Mutating a nanobody against surface-adhesin E

The target is a surface-adhesin E family protein from Moraxella atlantae.

Target sequence: KDCEQVLSFFTKTYYAKAQKTADGKFYNSTVRQWKGDCANNKMSSQGYIYYTKGGSVVDSAQRNYNNWQTVYPDTVGESELNAACLLAGYRSTP

Starting nanobody, numbered sequentially along the chain, as is the target: QVKLEESGGGLVQAGGSLRLSCAASGSISSISFMGWFRQAPGKEREFVADIFWRDGTTYYADSVKGRFTIYRDNYKNTVYLQMNSLKPEDTAVYYCNAQEFPTFKDYWGQGTQVTVSS

In silico complex, binder last:
């Protein structure tokens, strides 16, 4: 049946200029948690943490479900998934 | 105590449009995200779309991408799902979901029926 090549990984983004939430709070970095489906080329956003420049938590979320979506060519998401899948040994070059 | 109230469901012909609304009320301190799930008879509940509250980032199931749009009212704890180009396969009870920060507690609405006839 379906091949289970699912992994979890984190990405971190640093912003040179502070970012602002809709309710007016500032953050300078994010950590996002993902699941990656290497066989089907999909990603699921599992959660995030937003940090101030000083490292304090501004906001976080943690899903208890999968929101799988297809990873599109030439996106940051494709690069991140591909790197994670290669590192885990679930992919090789075509 | 927190309540999620869905509205906007109904009967519509294929190719038509509906807009669902979900309002959160009660003692919710802060929302991390809100979203929509759906469940057709005899099937498991499936993810449709959600939106992260603080940055507005949206995610969609592949089956609805390009047809459905999730958005929020920045001044209310209300999320909307604009459903265009509806298909009979979209027939389901649509449930609103919200997660509270910092507790990560999930809340669910009672559901609203969407029926798409051919």

All structures and effects described here are model predictions, and none has been measured in an experiment.

Step 1. F33I in CDR1 and D55S in CDR2 together are expected to enhance affinity greatly. Binder F33 lies against target A61, R63 and Y65, whereas the smaller I33 touches only R63. Binder S55 gives up the aspartate's salt bridge to target R32, but sits against target Y48 and Y50 and forms a backbone hydrogen bond with A22. Smaller side chains may let the loops settle more closely, though neither mutation can be credited alone. The double mutant becomes the baseline.

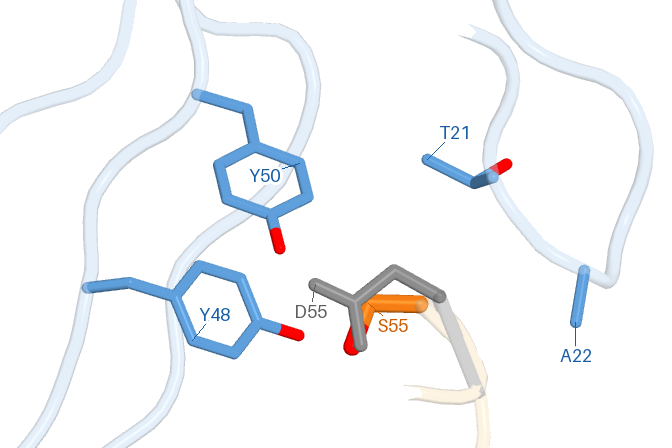
D55S near target A22, Y48 and Y50, with the old binder overlaid on the new pose (old side chain gray, new one orange, target residues blue). Throughout, dashed lines are the polar contacts of just the one model drawn; only those that persist from model to model count as bonds in the text.

Step 2. F52N with Y59T scores far below the baseline. Binder F52 rests on target Y48 and A61 to R63, while binder Y59 hydrogen bonds to target S45 and leans on R63. The variant has no reliable placement on the target. Removing both rings probably strips too much surface from around target R63, but their separate shares are unknown.

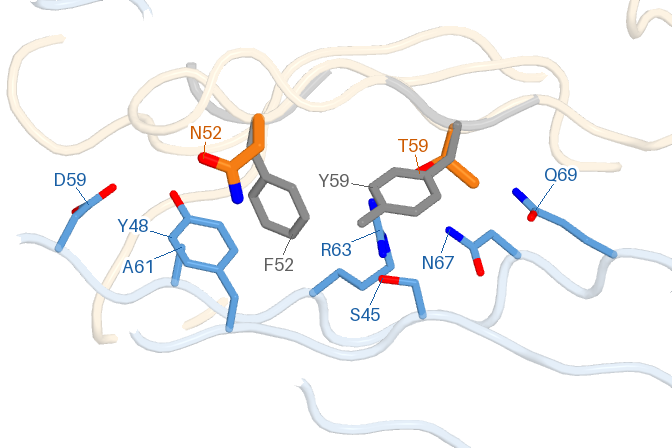
F52N and Y59T overlaid on the earlier design's pose, near target S45, Y48 and R63.

Step 3. F101R, in CDR3, is predicted to be strongly deleterious. The binder's phenylalanine covers target strand residues S60, A61 and Q62, while arginine only grazes S60. A flexible, charged chain seems a poor substitute for a flat ring on this strand.

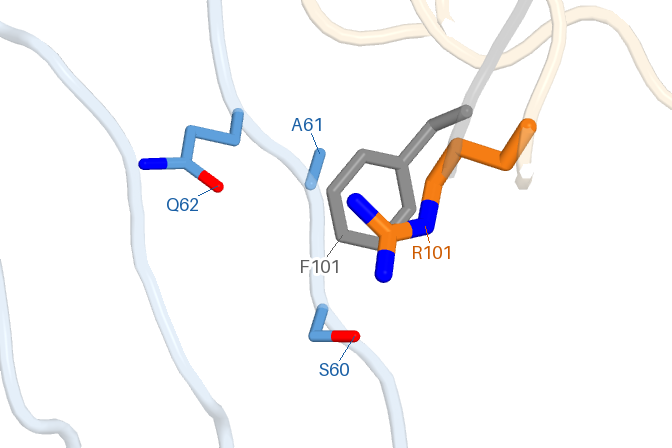
F101R beside target S60, A61 and Q62.

Step 4. A large drop in affinity is expected from P102L. Neither proline nor leucine at this CDR3 position keeps a steady contact with the target, so direct contacts do not explain the result. Proline restricts the backbone and may hold the loop in a shape that presents the neighboring binder F101.

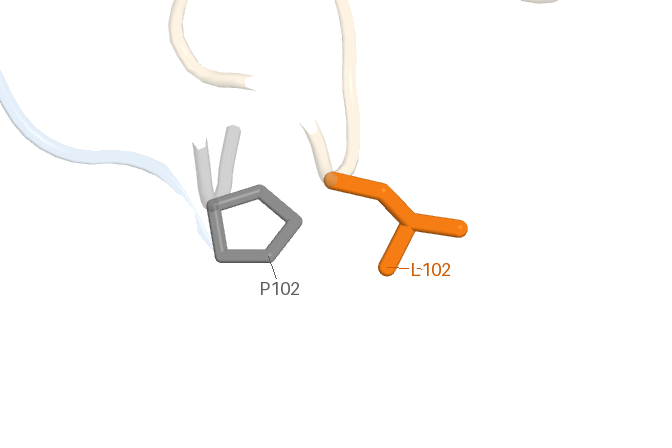
P102L, with the old binder overlaid on the new pose and no target residue near enough to draw.

Step 5. R54H is predicted to be neutral. Binder R54, in CDR2, forms a salt bridge with target D59 and a hydrogen bond to the backbone of S60. Histidine loses these but hydrogen bonds to target D23 and keeps the backbone pairing with A22 and D23. The salt bridge thus appears replaceable. The baseline retains R54.

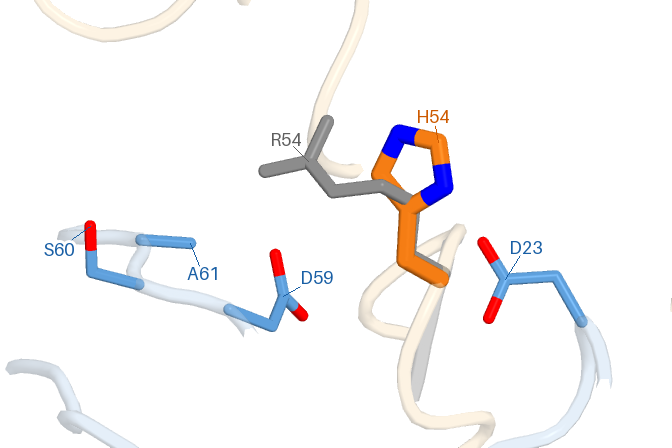
R54H among target D23, D59, S60 and A61.

Step 6. S55A is expected to enhance affinity. Like serine, binder A55 rests against target Y48 and Y50 and forms the backbone hydrogen bond with A22. The contacts are unchanged, so the gain may come from no longer burying an unpaired hydroxyl against aromatic rings. A55 joins I33 in the baseline.

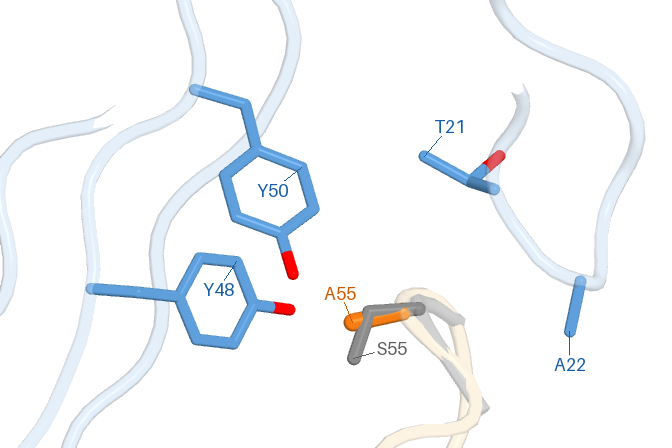
S55A next to target T21, A22, Y48 and Y50.

Step 7. Combining D50N and R54K is predicted to be highly deleterious. In the baseline, binder D50 forms a salt bridge with target R63 and a hydrogen bond with Y65, and binder R54 pairs with target D59. The model cannot place the variant with confidence. Since position 54 tolerates histidine, the lost charge at 50 is the likelier cause, although this step does not separate the two.

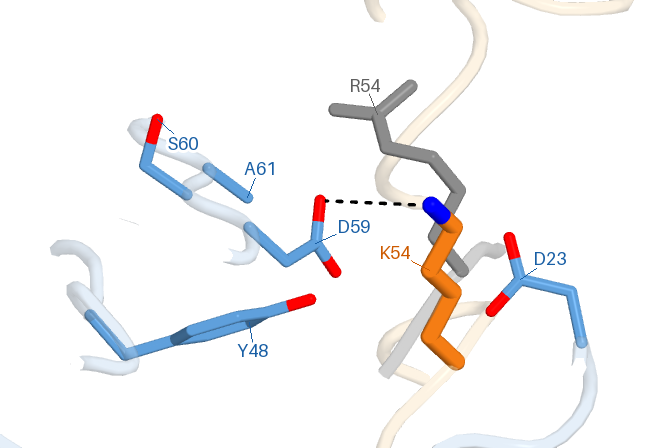
R54K near target D23, D59 and S60.

Step 8. F101R, now on the baseline carrying A55, is expected to reduce affinity sharply. This time binder R101 reaches a salt bridge with target D59 and a hydrogen bond to the backbone of S60. These polar contacts apparently cannot repay the loss of the ring's packing along target S60 to Q62.

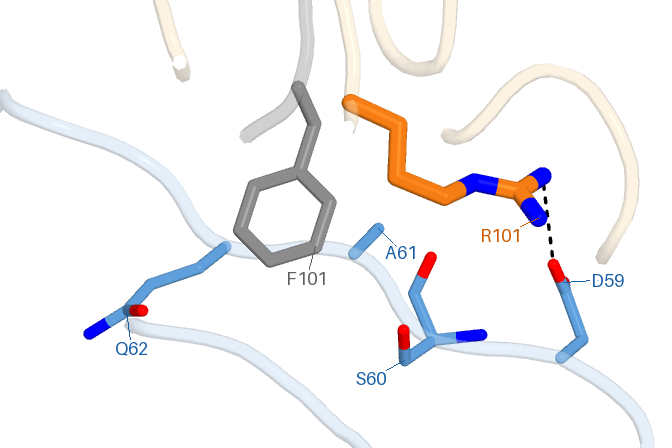
F101R with target D59, S60, A61 and Q62.

Step 9. I33M falls far below the baseline in predicted affinity. Binder M33 keeps the contact with target R63 and extends to Y65, as the original phenylalanine does. Elsewhere, binder F52 loses target Q62, and binder R54 loses hydrogen bonds to the backbone of target D23 and S60. A longer side chain at 33 may disturb the seating of CDR2, outweighing its extra reach.

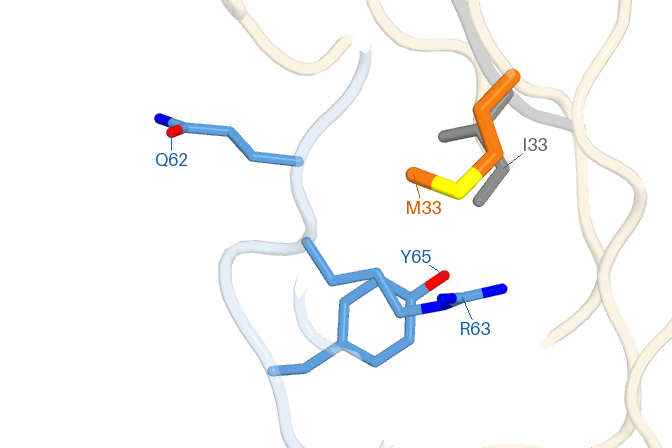
I33M near target Q62, R63 and Y65.

Step 10. D106S leaves predicted affinity about the same. Aspartate and serine at this CDR3 position both only brush target N64, so the charge seems to contribute little. D106 stays in the baseline.

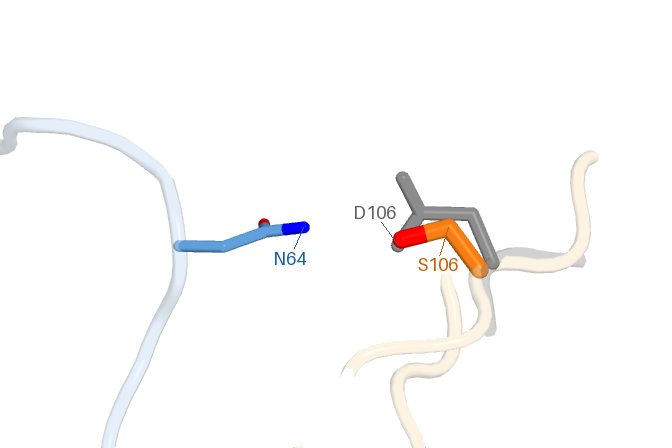
D106S beside target N64.

Step 11. The pair A55L and F101L is expected to reduce affinity substantially. Binder L55 keeps alanine's contacts with target A22, Y48 and Y50, whereas binder L101 touches only A61 of the target's S60 to Q62 stretch. Poorer coverage of that strand would agree with both F101R steps, but crowding at 55 cannot be excluded.

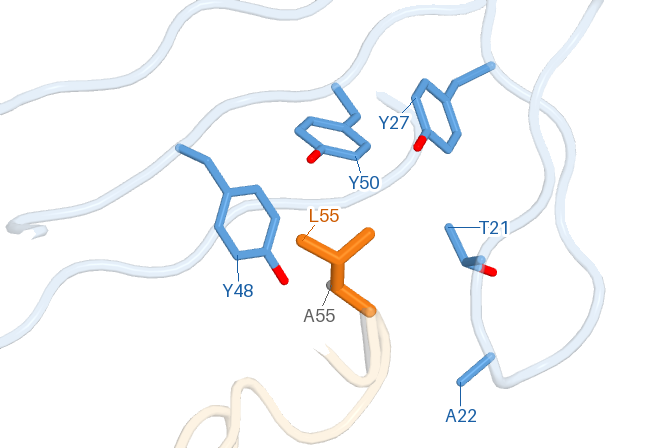
A55L among target A22, Y27, Y48 and Y50.

Step 12. D50L is predicted to be strongly deleterious. Leucine can supply neither the salt bridge to target R63 nor the hydrogen bond to target Y65, and no dependable binding mode emerges. As a single mutation, it points directly to the importance of the binder's aspartate.

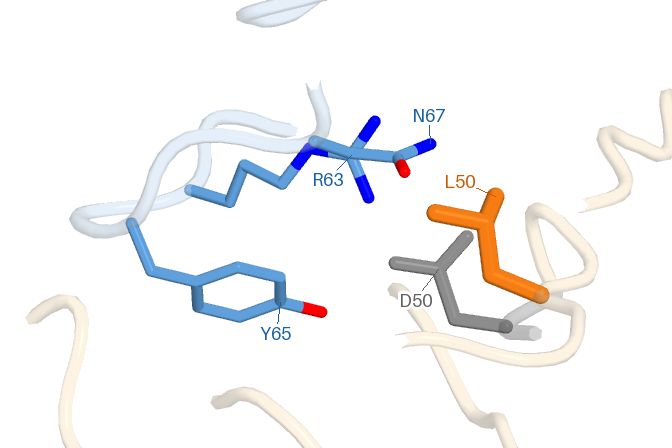
D50L near target R63, Y65 and N67.

Step 13. The predicted effect of D106T is neutral. Binder T106 makes the same marginal contact with target N64 as aspartate and serine, which suggests a permissive edge of the interface. The baseline is unchanged.

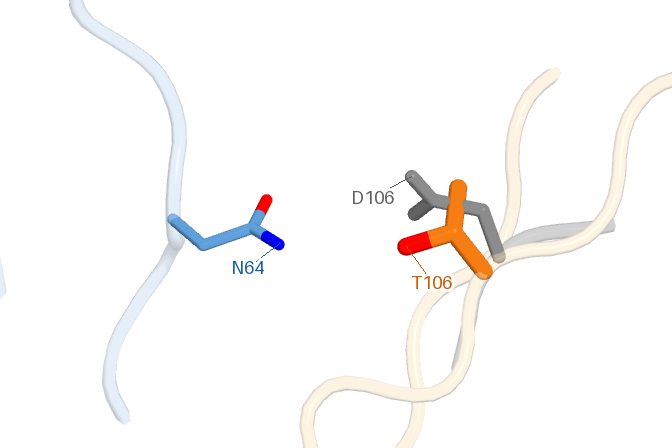
D106T beside target N64.

Step 14. F52E is predicted to be beneficial. Binder E52 preserves the phenylalanine's packing against target Y48 and R63, and adds salt bridges to target R32 and R63 and a hydrogen bond to Y50. Some CDR2 hydrogen bonds to the target backbone disappear, while binder I33 gains target Y48 and A61. Glutamate seems to suit this basic patch because its aliphatic stem packs while its carboxylate pairs with the arginines. E52 enters the baseline alongside I33 and A55.

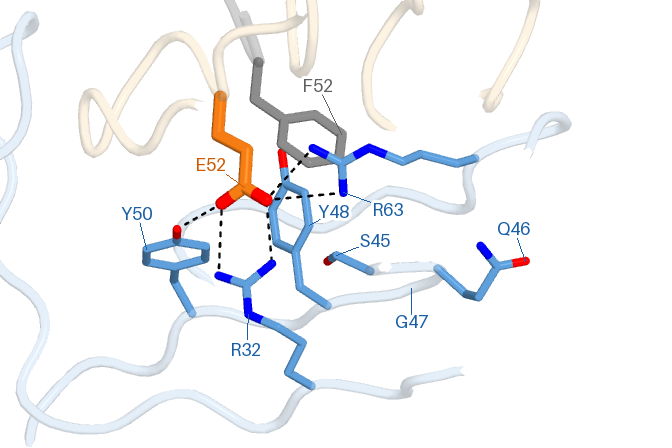
F52E among target R32, Y48, Y50 and R63.

Step 15. S32N scores about level with the baseline. Binder N32 keeps the serine's backbone hydrogen bond to target Y48, adds a hydrogen bond to the backbone of target S60, and touches A61. The additions bring no predicted gain, perhaps because binder R54 loses its packing against target D23. S32 is kept.

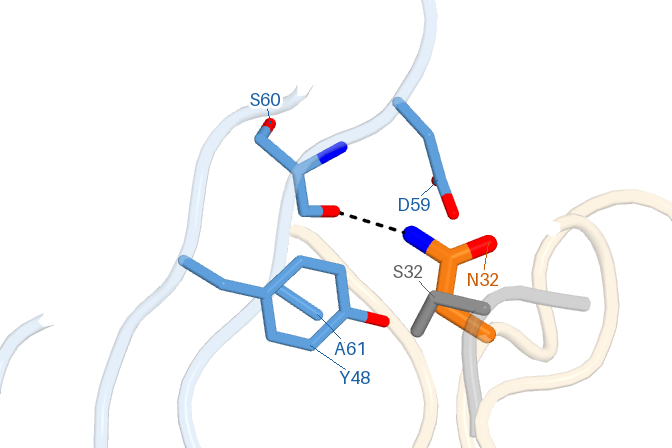
S32N near target Y48, S60 and A61.

Step 16. D50I is expected to reduce affinity markedly. Binder I50 lies against target R63 and N67, but the salt bridge to R63 and the hydrogen bond to Y65 are gone. Even with binder E52 supplying a negative charge nearby, nonpolar contact does not appear to replace the aspartate.

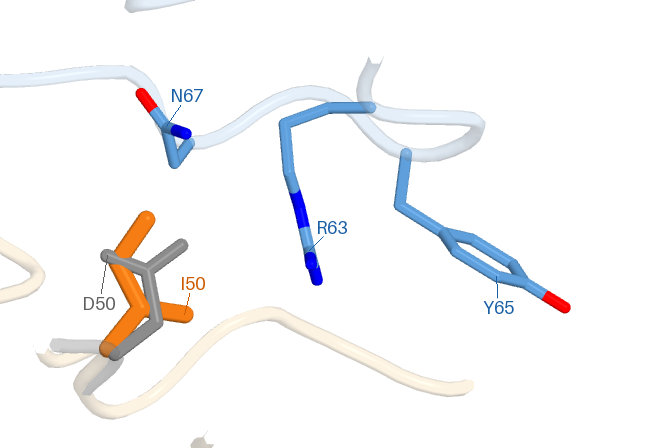
D50I with target R63, Y65 and N67.

Step 17. E52Y scores far below the baseline. Binder Y52 hydrogen bonds to target S45, R63 and the backbone of G47, but gives up the salt bridges to R32 and R63. The binder shifts, and its CDR1 loses hold of target Y48 and A61. Both the missing charge and the added bulk may contribute.

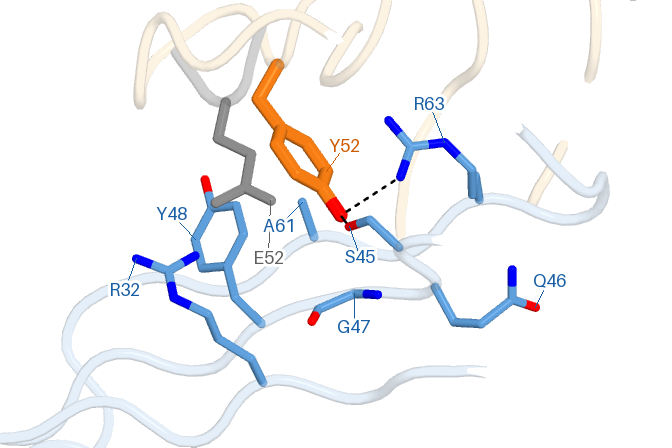
E52Y among target R32, S45, G47, Y48 and R63.

Step 18. D50N together with Y59N is predicted to be severely deleterious. The binder takes a different pose, with its N50 hydrogen bonding to target N67 and W68, and its N59 to target K42 and W68. Lost are the aspartate's salt bridge to target R63 and the tyrosine's broad contact with target R32, W34, S45, R63, N67 and Q69. Either loss could account for the result.

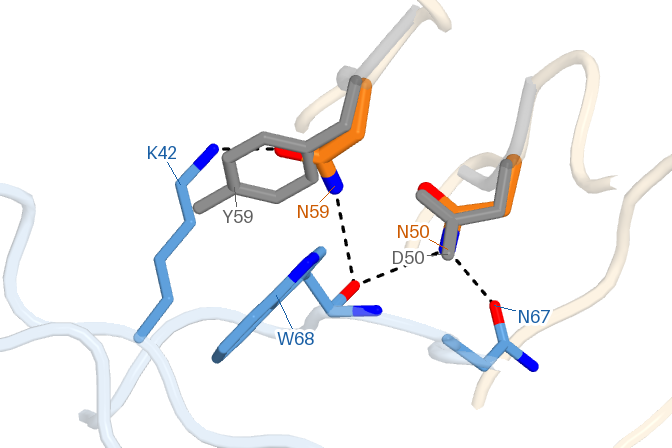
Y59N and D50N near target K42, N67 and W68, with the old binder overlaid on the new pose.

The best design is the baseline from step 14, carrying F33I, F52E and D55A. It scores far above the starting nanobody, and its interface is predicted with confidence.

Final sequence: QVKLEESGGGLVQAGGSLRLSCAASGSISSISIMGWFRQAPGKEREFVADIEWRAGTTYYADSVKGRFTIYRDNYKNTVYLQMNSLKPEDTAVYYCNAQEFPTFKDYWGQGTQVTVSS

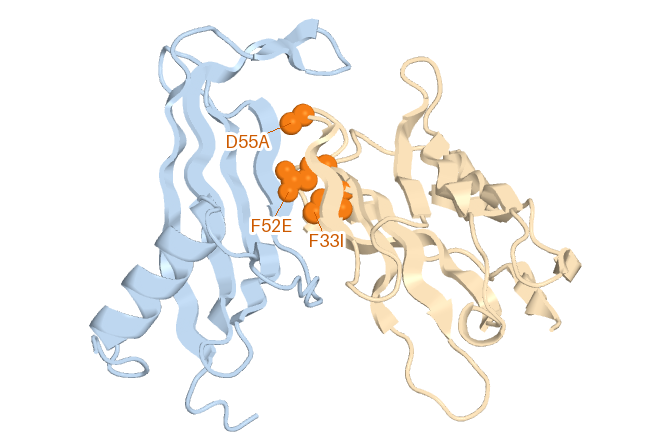
The whole final complex, with the target pale blue, the binder pale orange and the side chains that differ from the start as orange spheres.

The predictions favor a binder that meets target R32 and R63 with acidic side chains: aspartate at binder position 50, which also hydrogen bonds to target Y65, and glutamate at 52. Around them they favor compact nonpolar residues, isoleucine at 33 and alanine at 55, against the target's tyrosine-rich surface. They also favor phenylalanine at 101 along the target strand near S60, with proline beside it. Binder Y59 looks worth keeping, though it is only ever mutated in pairs. Binder F37, F47, D62 and F104 also contact the target but are untested.

Binder positions 32, 54 and 106 accept some polar substitutions with little predicted change. The mutations to avoid, by these predictions, are those that remove the charge at 50 or 52, put methionine at 33, trade the ring at 101 for arginine, or replace the proline at 102 with leucine.